# Shaping a nanobody against a plasmid stabilization protein

The most distinctive residue of this site was a helical phenylalanine, surrounded by side chains from the nanobody's CDR1, CDR2 and framework. It belonged to our target, a plasmid stabilization system protein from Methanomicrobiaceae. The structures and binding effects we will see were all computed, and none was tested experimentally.

The target sequence: MAFRLSYSSSARHALKKIPREISLRLVSELKSLAEEKDPAFFLKNLHGFDNPPLYSLRIGRYRAVMSVLDDVMIIHVIEIGHRSSVYRRF

The starting nanobody, our first lead: QVQLVESGGGLVQAEGSLRLSCLVSGDFSLIISMGWYRQAPGKQREFVARIIRGEGIEYADSVRGRFTISKDNSKKTLYLQMGSLQPEDTAVYYCRLESDGDYWGQGTQVTVSS

Modelled complex:
Amino acid sequence: MAFRLSYSSSARHALKKIPREISLRLVSELKSLAEEKDPAFFLKNLHGFDNPPLYSLRIGRYRAVMSVLDDVMIIHVIEIGHRSSVYRRF
Amino acid sequence: QVQLVESGGGLVQAEGSLRLSCLVSGDFSLIISMGWYRQAPGKQREFVARIIRGEGIEYADSVRGRFTISKDNSKKTLYLQMGSLQPEDTAVYYCRLESDGDYWGQGTQVTVSS
Repeated sequence: MAFRLSYSSSARHALKKIPREISLRLVSELKSLAEEKDPAFFLKNLHGFDNPPLYSLRIGRYRAVMSVLDDVMIIHVIEIGHRSSVYRRF
Repeated sequence: QVQLVESGGGLVQAEGSLRLSCLVSGDFSLIISMGWYRQAPGKQREFVARIIRGEGIEYADSVRGRFTISKDNSKKTLYLQMGSLQPEDTAVYYCRLESDGDYWGQGTQVTVSS
């Protein structure tokens, strides 16, 4: 029922480096989303990615980029919310 | 800038069906809720249906059992499937997104003839 929340090594590193207030809010929001039946409903689709779709959550100037699969939310990148390394990775 | 564009309205006979669509575009942080409201001439805008983070789906009593709200995440589209339509359902229907702001579409007209 609930989604399993998984962080990439890149995302884990970013959580340690960004301001503590932001990292705590991101983790709290992501945990709350993982309890939803359909977390992707509440997230913004990241433009240019549709096979598979990628989603984003923005808090302040930072964003978490993720995929939402059957039972797993995978947090791929956490970064300042510009056009970014996401497009180079995917 | 967030934009909501409704479509799917029109003229339908009583007991008929329509499906409304709301295309969401632009930059928002996170959906708190998203739903449909309607306004008949001379009346206040009223709640129809919404999806609320953490609470699920709510319907107004007047539409419960007849209308179904849903979303296609890949198409960034919210739907309202309206069945067993009656003349009292005649109104302009508005899509609403609550996020880091409160956003409304321009509306789509639904007219149900007897």

We number each chain sequentially, without an antibody scheme. That phenylalanine was the target's Phe41. With Phe42 and Leu33 on helices and Leu57 on a strand, it formed a hydrophobic patch bordered by charged residues, including Glu29, Glu36, Lys44 and Arg58. Each design made one substitution in the binder that led at the time.

## 1. Arg53 to Trp

Next to the starting design, the Arg53 to Trp variant was predicted to bind far worse. In CDR2, the arginine had formed a salt bridge with the target's Glu29, hydrogen-bonded to Ser32 and rested against Glu36 and Phe42. The variant could not be placed reliably. A rigid, uncharged ring was probably a poor substitute at this polar rim.

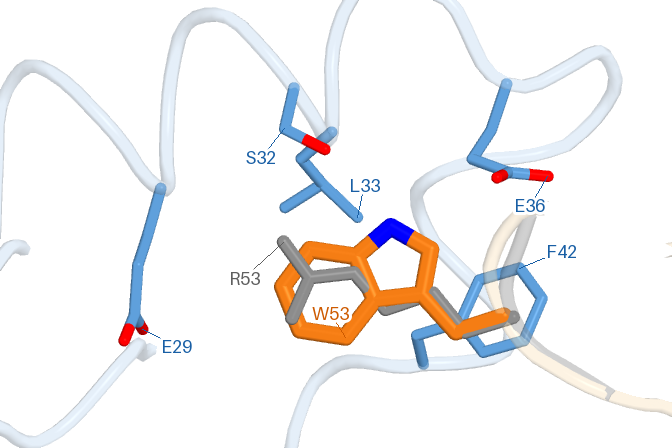
Arg53 to Trp near the target's Glu29, Ser32, Glu36 and Phe42, with the old side chain gray, the new one orange and target residues blue. In every panel, a dashed line is a polar contact in that particular model; the description keeps to bonds found in a majority of the models.

## 2. Ser29 to Arg

With Ser29 to Arg included, the binder was expected to outbind the current lead by a wide margin. The CDR1 serine had simply leaned on the target's Arg58. Arginine kept that contact, hydrogen-bonded to the Arg58 backbone and formed a salt bridge with the target's Glu29, while the binder's Phe28 gained contact with the target's Leu43. Length and positive charge together likely made the difference. This became the current lead.

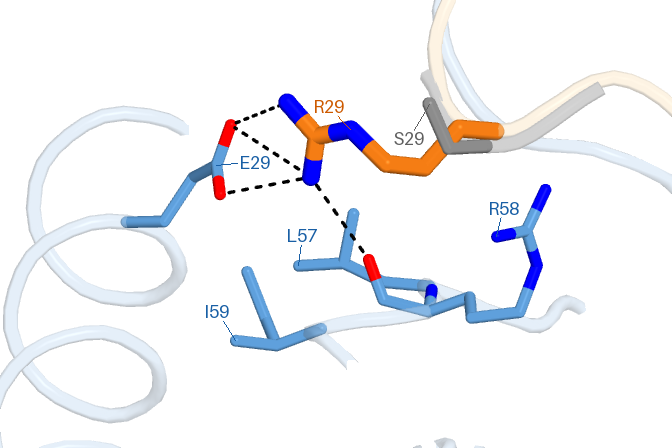
Ser29 to Arg beside the target's Glu29 and Arg58.

## 3. Gly26 to Tyr

Once Gly26 to Tyr was introduced, the nanobody became a much weaker predicted binder. This CDR1 glycine had only grazed the target's Lys44, yet the variant had no dependable binding position. Glycine permits backbone shapes that other residues resist, and the loop may have needed one.

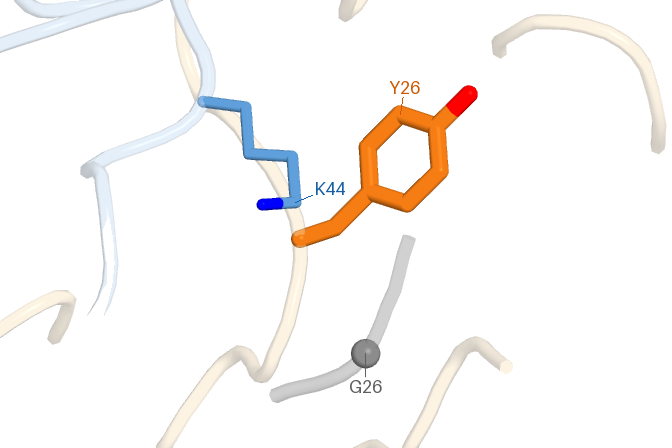
Gly26 to Tyr near the target's Lys44, overlaid on the earlier pose.

## 4. Leu30 to Ala

Beside the current lead, the Leu30 to Ala variant bound far worse in the model. The CDR1 leucine had nestled among the target's Leu33, Phe42 and Leu57, whereas alanine scarcely reached the latter two. The binder's Arg29 also lost its salt bridge and hydrogen bond, suggesting that filling this pocket steadied the neighboring loop.

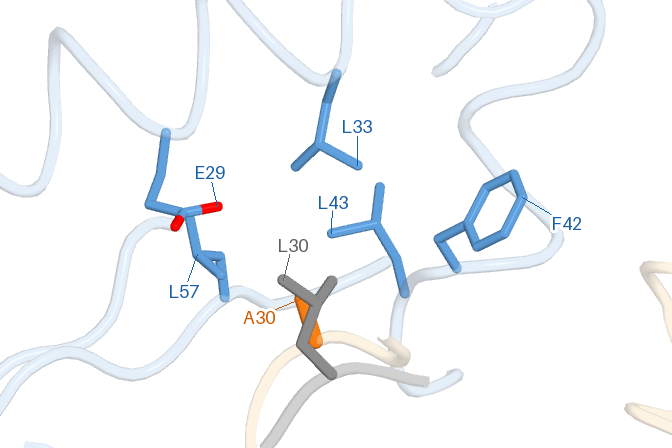
Leu30 to Ala among the target's Leu33, Phe42 and Leu57.

## 5. Asp27 to Gln

As long as it carried Asp27 to Gln, the binder was predicted to fall far behind the current lead. The aspartate, in CDR1, had lain against the target's Lys44, and the variant's placement was uncertain. Losing a negative charge beside a lysine might have mattered, but that contact alone did not explain so large a drop.

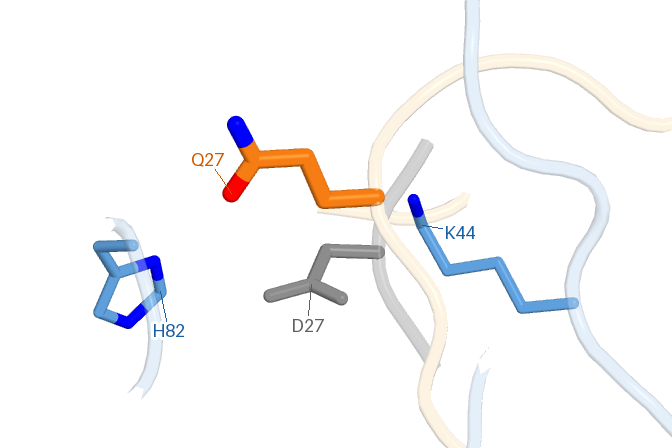
Asp27 to Gln near the target's Lys44 and His82, overlaid on the earlier pose.

## 6. Leu30 to Gln

Leu30 to Gln made the nanobody a weaker binder by prediction. Glutamine still met the target's Leu57 and hydrogen-bonded to the Arg58 backbone, but gave up Leu33 and Phe42. The binder's Arg29 lost its salt bridge and sat near the like charge of the target's Arg58. New backbone bonds apparently could not repay the lost hydrophobic contact.

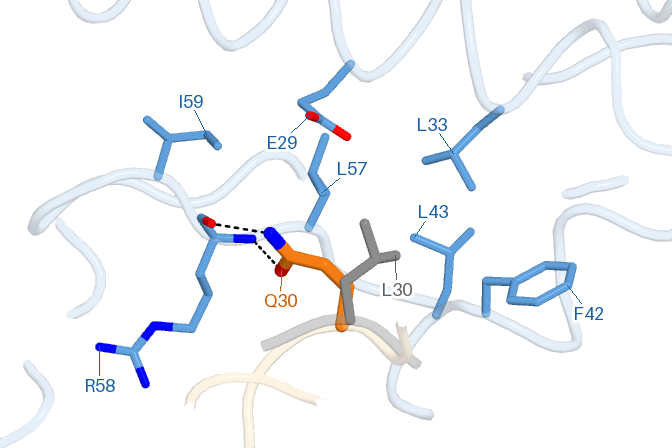
Leu30 to Gln near the target's Leu33, Phe42, Leu57 and Arg58.

## 7. Phe28 to Trp

Compared with the current lead, the Phe28 to Trp variant was predicted to bind about equally well. Both rings lay against the target's Leu43 and Lys44, and the binder's Gly26 gained a backbone hydrogen bond to that lysine. This CDR1 position seemed to accept either aromatic, and phenylalanine stayed.

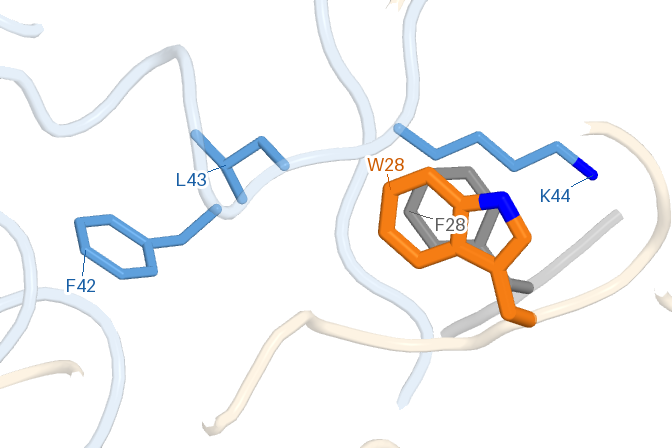
Phe28 to Trp beside the target's Leu43 and Lys44.

## 8. Gly54 to Pro

With Gly54 to Pro in place, the binder was expected to track the current lead closely. Proline, which has no amide hydrogen, lost this CDR2 glycine's backbone hydrogen bond to the target's Glu36. The binder's Glu55 made one instead, and its Arg53 bonded to the target's Ser32 and Glu36, perhaps balancing the loss. Glycine was retained.

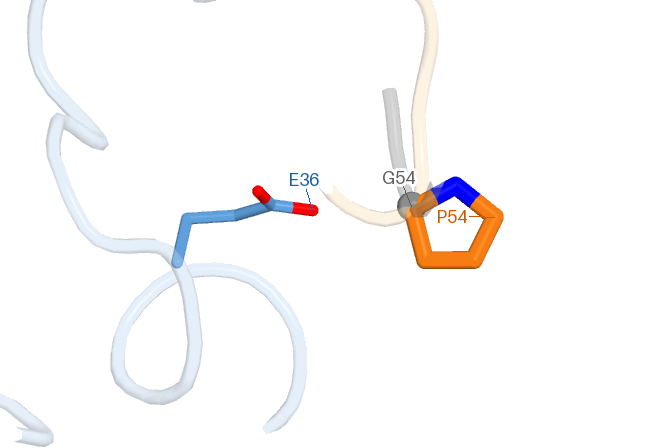
Gly54 to Pro beside the target's Glu36.

## 9. Arg29 to Ala

After Arg29 to Ala, the nanobody became a weaker modeled binder. Alanine still touched the target's Arg58, but the backbone hydrogen bond and the salt bridge to the target's Glu29 disappeared. That supported the idea that arginine's polar tip supplied its advantage.

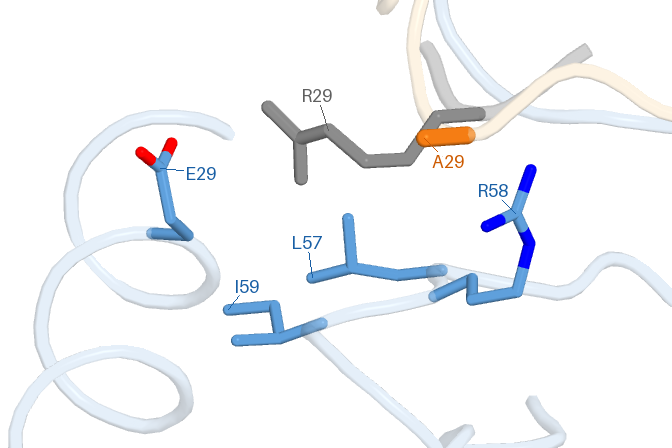
Arg29 to Ala near the target's Glu29 and Arg58.

## 10. Leu30 to Phe

Against the current lead, the Leu30 to Phe variant was computed to bind far worse. Unlike the well-seated leucine, the ring merely brushed the target's Phe42, Leu57 and Arg58, and the binder's Arg29 again lost its salt bridge and hydrogen bond. Hydrophobicity alone was evidently insufficient, and the pocket probably needed a compact aliphatic shape.

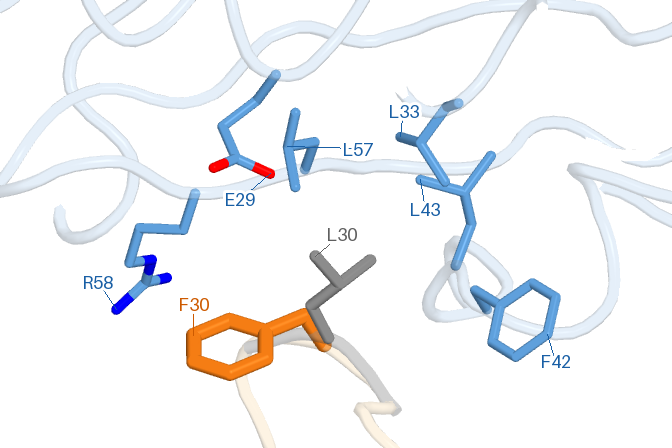
Leu30 to Phe near the target's Leu33, Phe42, Leu57 and Arg58.

## 11. Ile52 to Val

Carrying Ile52 to Val, the binder was predicted to keep pace with the current lead. Either CDR2 side chain made only glancing contact with the target's Phe42, so removing a methyl group plausibly cost little. Isoleucine remained.

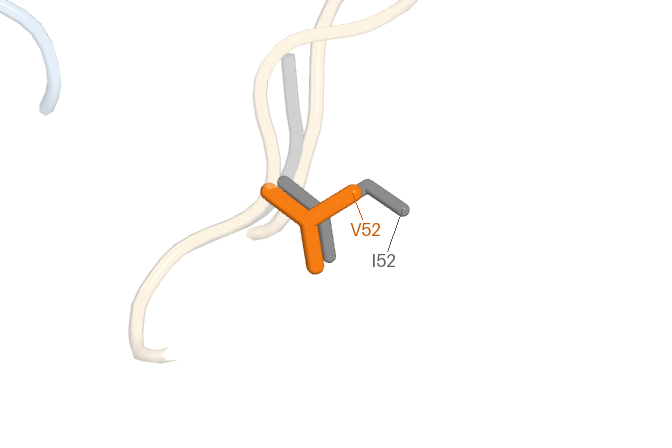
Ile52 to Val, with no target residue close enough to show.

## 12. Arg29 to Leu

Once Arg29 to Leu was made, predicted binding became much weaker. Leucine kept the contact with the target's Arg58 but could neither hydrogen-bond to its backbone nor pair with the target's Glu29. As with serine and alanine, touching Arg58 seemed no replacement for those polar interactions.

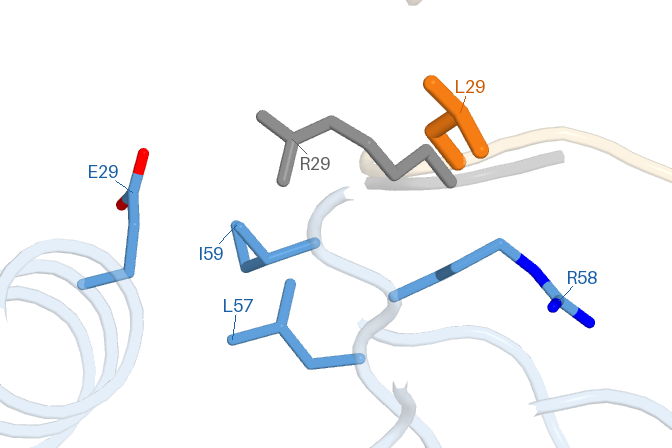
Arg29 to Leu near the target's Glu29 and Arg58.

## 13. Ile31 to Trp

Next to the current lead, the Ile31 to Trp variant was expected to bind far worse. This CDR1 isoleucine had pressed against the target's Phe42, and their backbones had shared a hydrogen bond. No trustworthy arrangement emerged for the variant, possibly because the bulky ring prevented such a close approach.

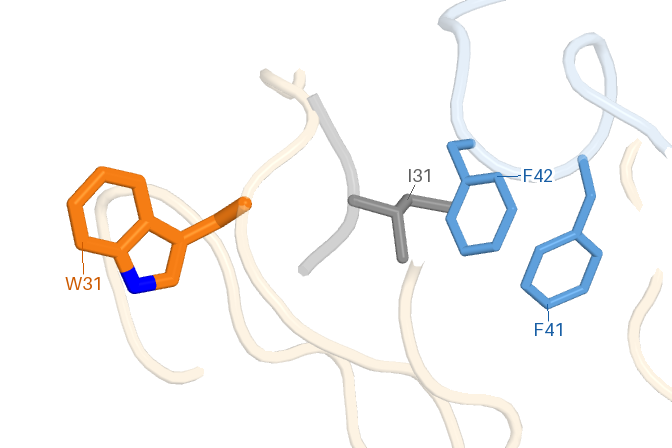
Ile31 to Trp near the target's Phe41 and Phe42, overlaid on the earlier pose.

## 14. Asp27 to Trp

With Asp27 to Trp included, the binder roughly matched the current lead in predicted binding. The side chain traded contact with the target's Lys44 for contact with Arg58. Negative charge was therefore not essential here, although the contacts left unclear why glutamine had fared so differently. Aspartate stayed.

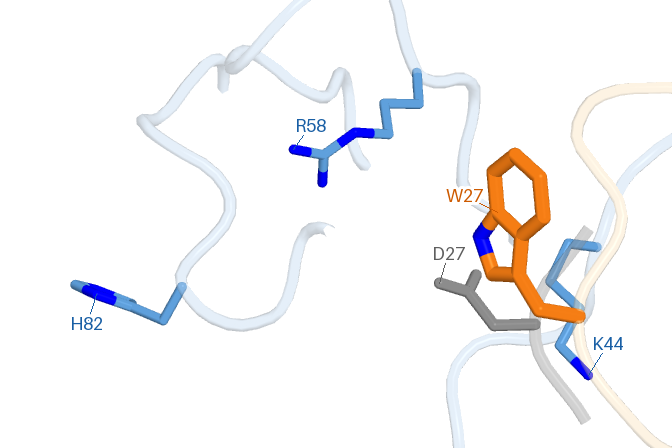
Asp27 to Trp near the target's Lys44, Arg58 and His82.

## 15. Leu30 to Ile

Once Leu30 to Ile was introduced, the nanobody became a tighter predicted binder. Isoleucine preserved the contacts with the target's Leu33, Phe42 and Leu57 and reached its Glu29 too. The binder's Arg53 also picked up the target's Ser32 and Leu33. Moving the branch while keeping size and hydrophobicity probably refined the fit. This became the current lead.

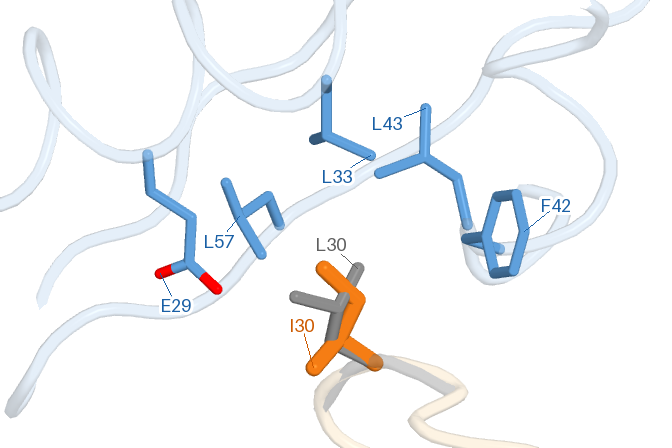
Leu30 to Ile among the target's Glu29, Leu33, Phe42 and Leu57.

## 16. Gly26 to Ala

Relative to the current lead, the Gly26 to Ala variant bound far worse in the calculations. Glycine had skimmed the target's Lys44, and alanine made no lasting target contact. That small difference hardly explained the drop. Since both a methyl group and a tyrosine ring were costly, backbone geometry seemed the likelier cause.

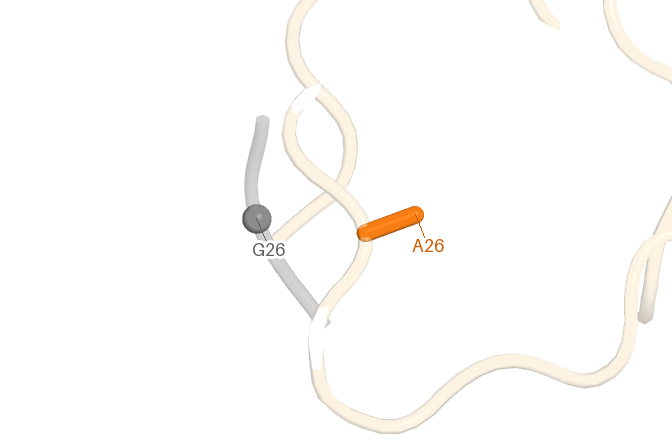
Gly26 to Ala, with the earlier binder overlaid on the new pose and no target residue close enough to show.

## 17. Ile51 to Gln

As long as Ile51 to Gln was included, the binder was expected to outbind the current lead. Both CDR2 side chains rested against the target's Phe41 and Phe42, so local contacts did not explain the gain. In the framework, however, the binder's Asn73 newly met the target's Tyr55, and its Ser74 met the target's Pro53, hinting at a subtle reseating. This became the current lead.

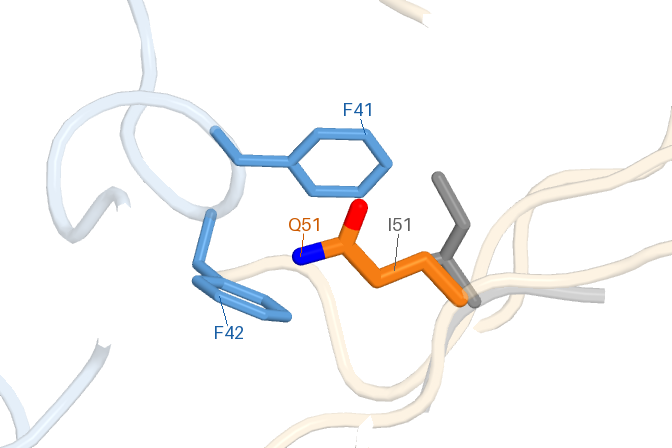
Ile51 to Gln beside the target's Phe41 and Phe42.

## 18. Arg53 to Ile

Arg53 to Ile left the nanobody a much weaker predicted binder. In the current lead, arginine hydrogen-bonded to the target's Ser32 and lay along Leu33 and Phe42. As with tryptophan, the variant's position could not be established. The site probably wanted a long, flexible chain with a polar tip.

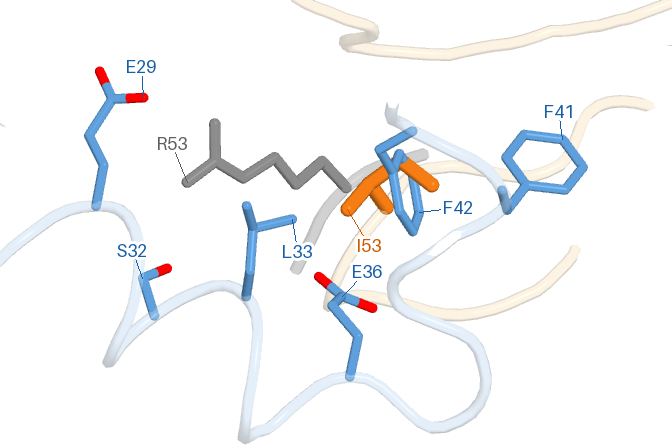
Arg53 to Ile near the target's Ser32, Leu33 and Phe42, overlaid on the earlier pose.

## What this target wanted

The best binder was design 17, combining Ser29 to Arg, Leu30 to Ile and Ile51 to Gln. It had a confidently modeled interface and was predicted to bind far better than the start.

Its sequence: QVQLVESGGGLVQAEGSLRLSCLVSGDFRIIISMGWYRQAPGKQREFVARQIRGEGIEYADSVRGRFTISKDNSKKTLYLQMGSLQPEDTAVYYCRLESDGDYWGQGTQVTVSS

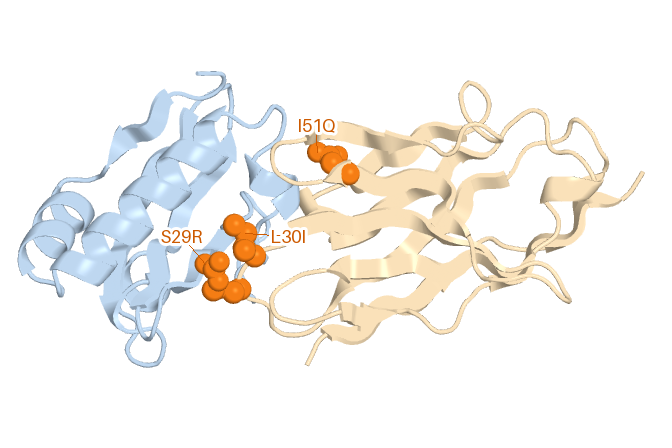
The final complex, with the target pale blue, the binder pale orange and side chains that differ from the start shown as orange spheres.

The predictions favored a snug hydrophobic center with polar anchors around it. In CDR1, binder position 30 needed a medium, branched aliphatic side chain, preferably isoleucine, between the target's Leu33, Phe42 and Leu57. The binder's Ile31 held the target's Phe42 backbone to backbone, and its Arg29 linked the target's Glu29 with the Arg58 backbone.

In CDR2, the models favored Arg53 reaching the target's Ser32, and Gln51 against the target's two phenylalanines. The binder's Met34, Lys71 and Leu78 also enclosed the target's Phe41, though they were never varied.

Binder positions 28, 52 and 54 tolerated the substitutions tried, while 27 accepted tryptophan but not glutamine. The predictions argued against replacing Gly26, swapping either anchoring arginine for a hydrophobic residue, crowding position 31, or making position 30 small, polar or aromatic.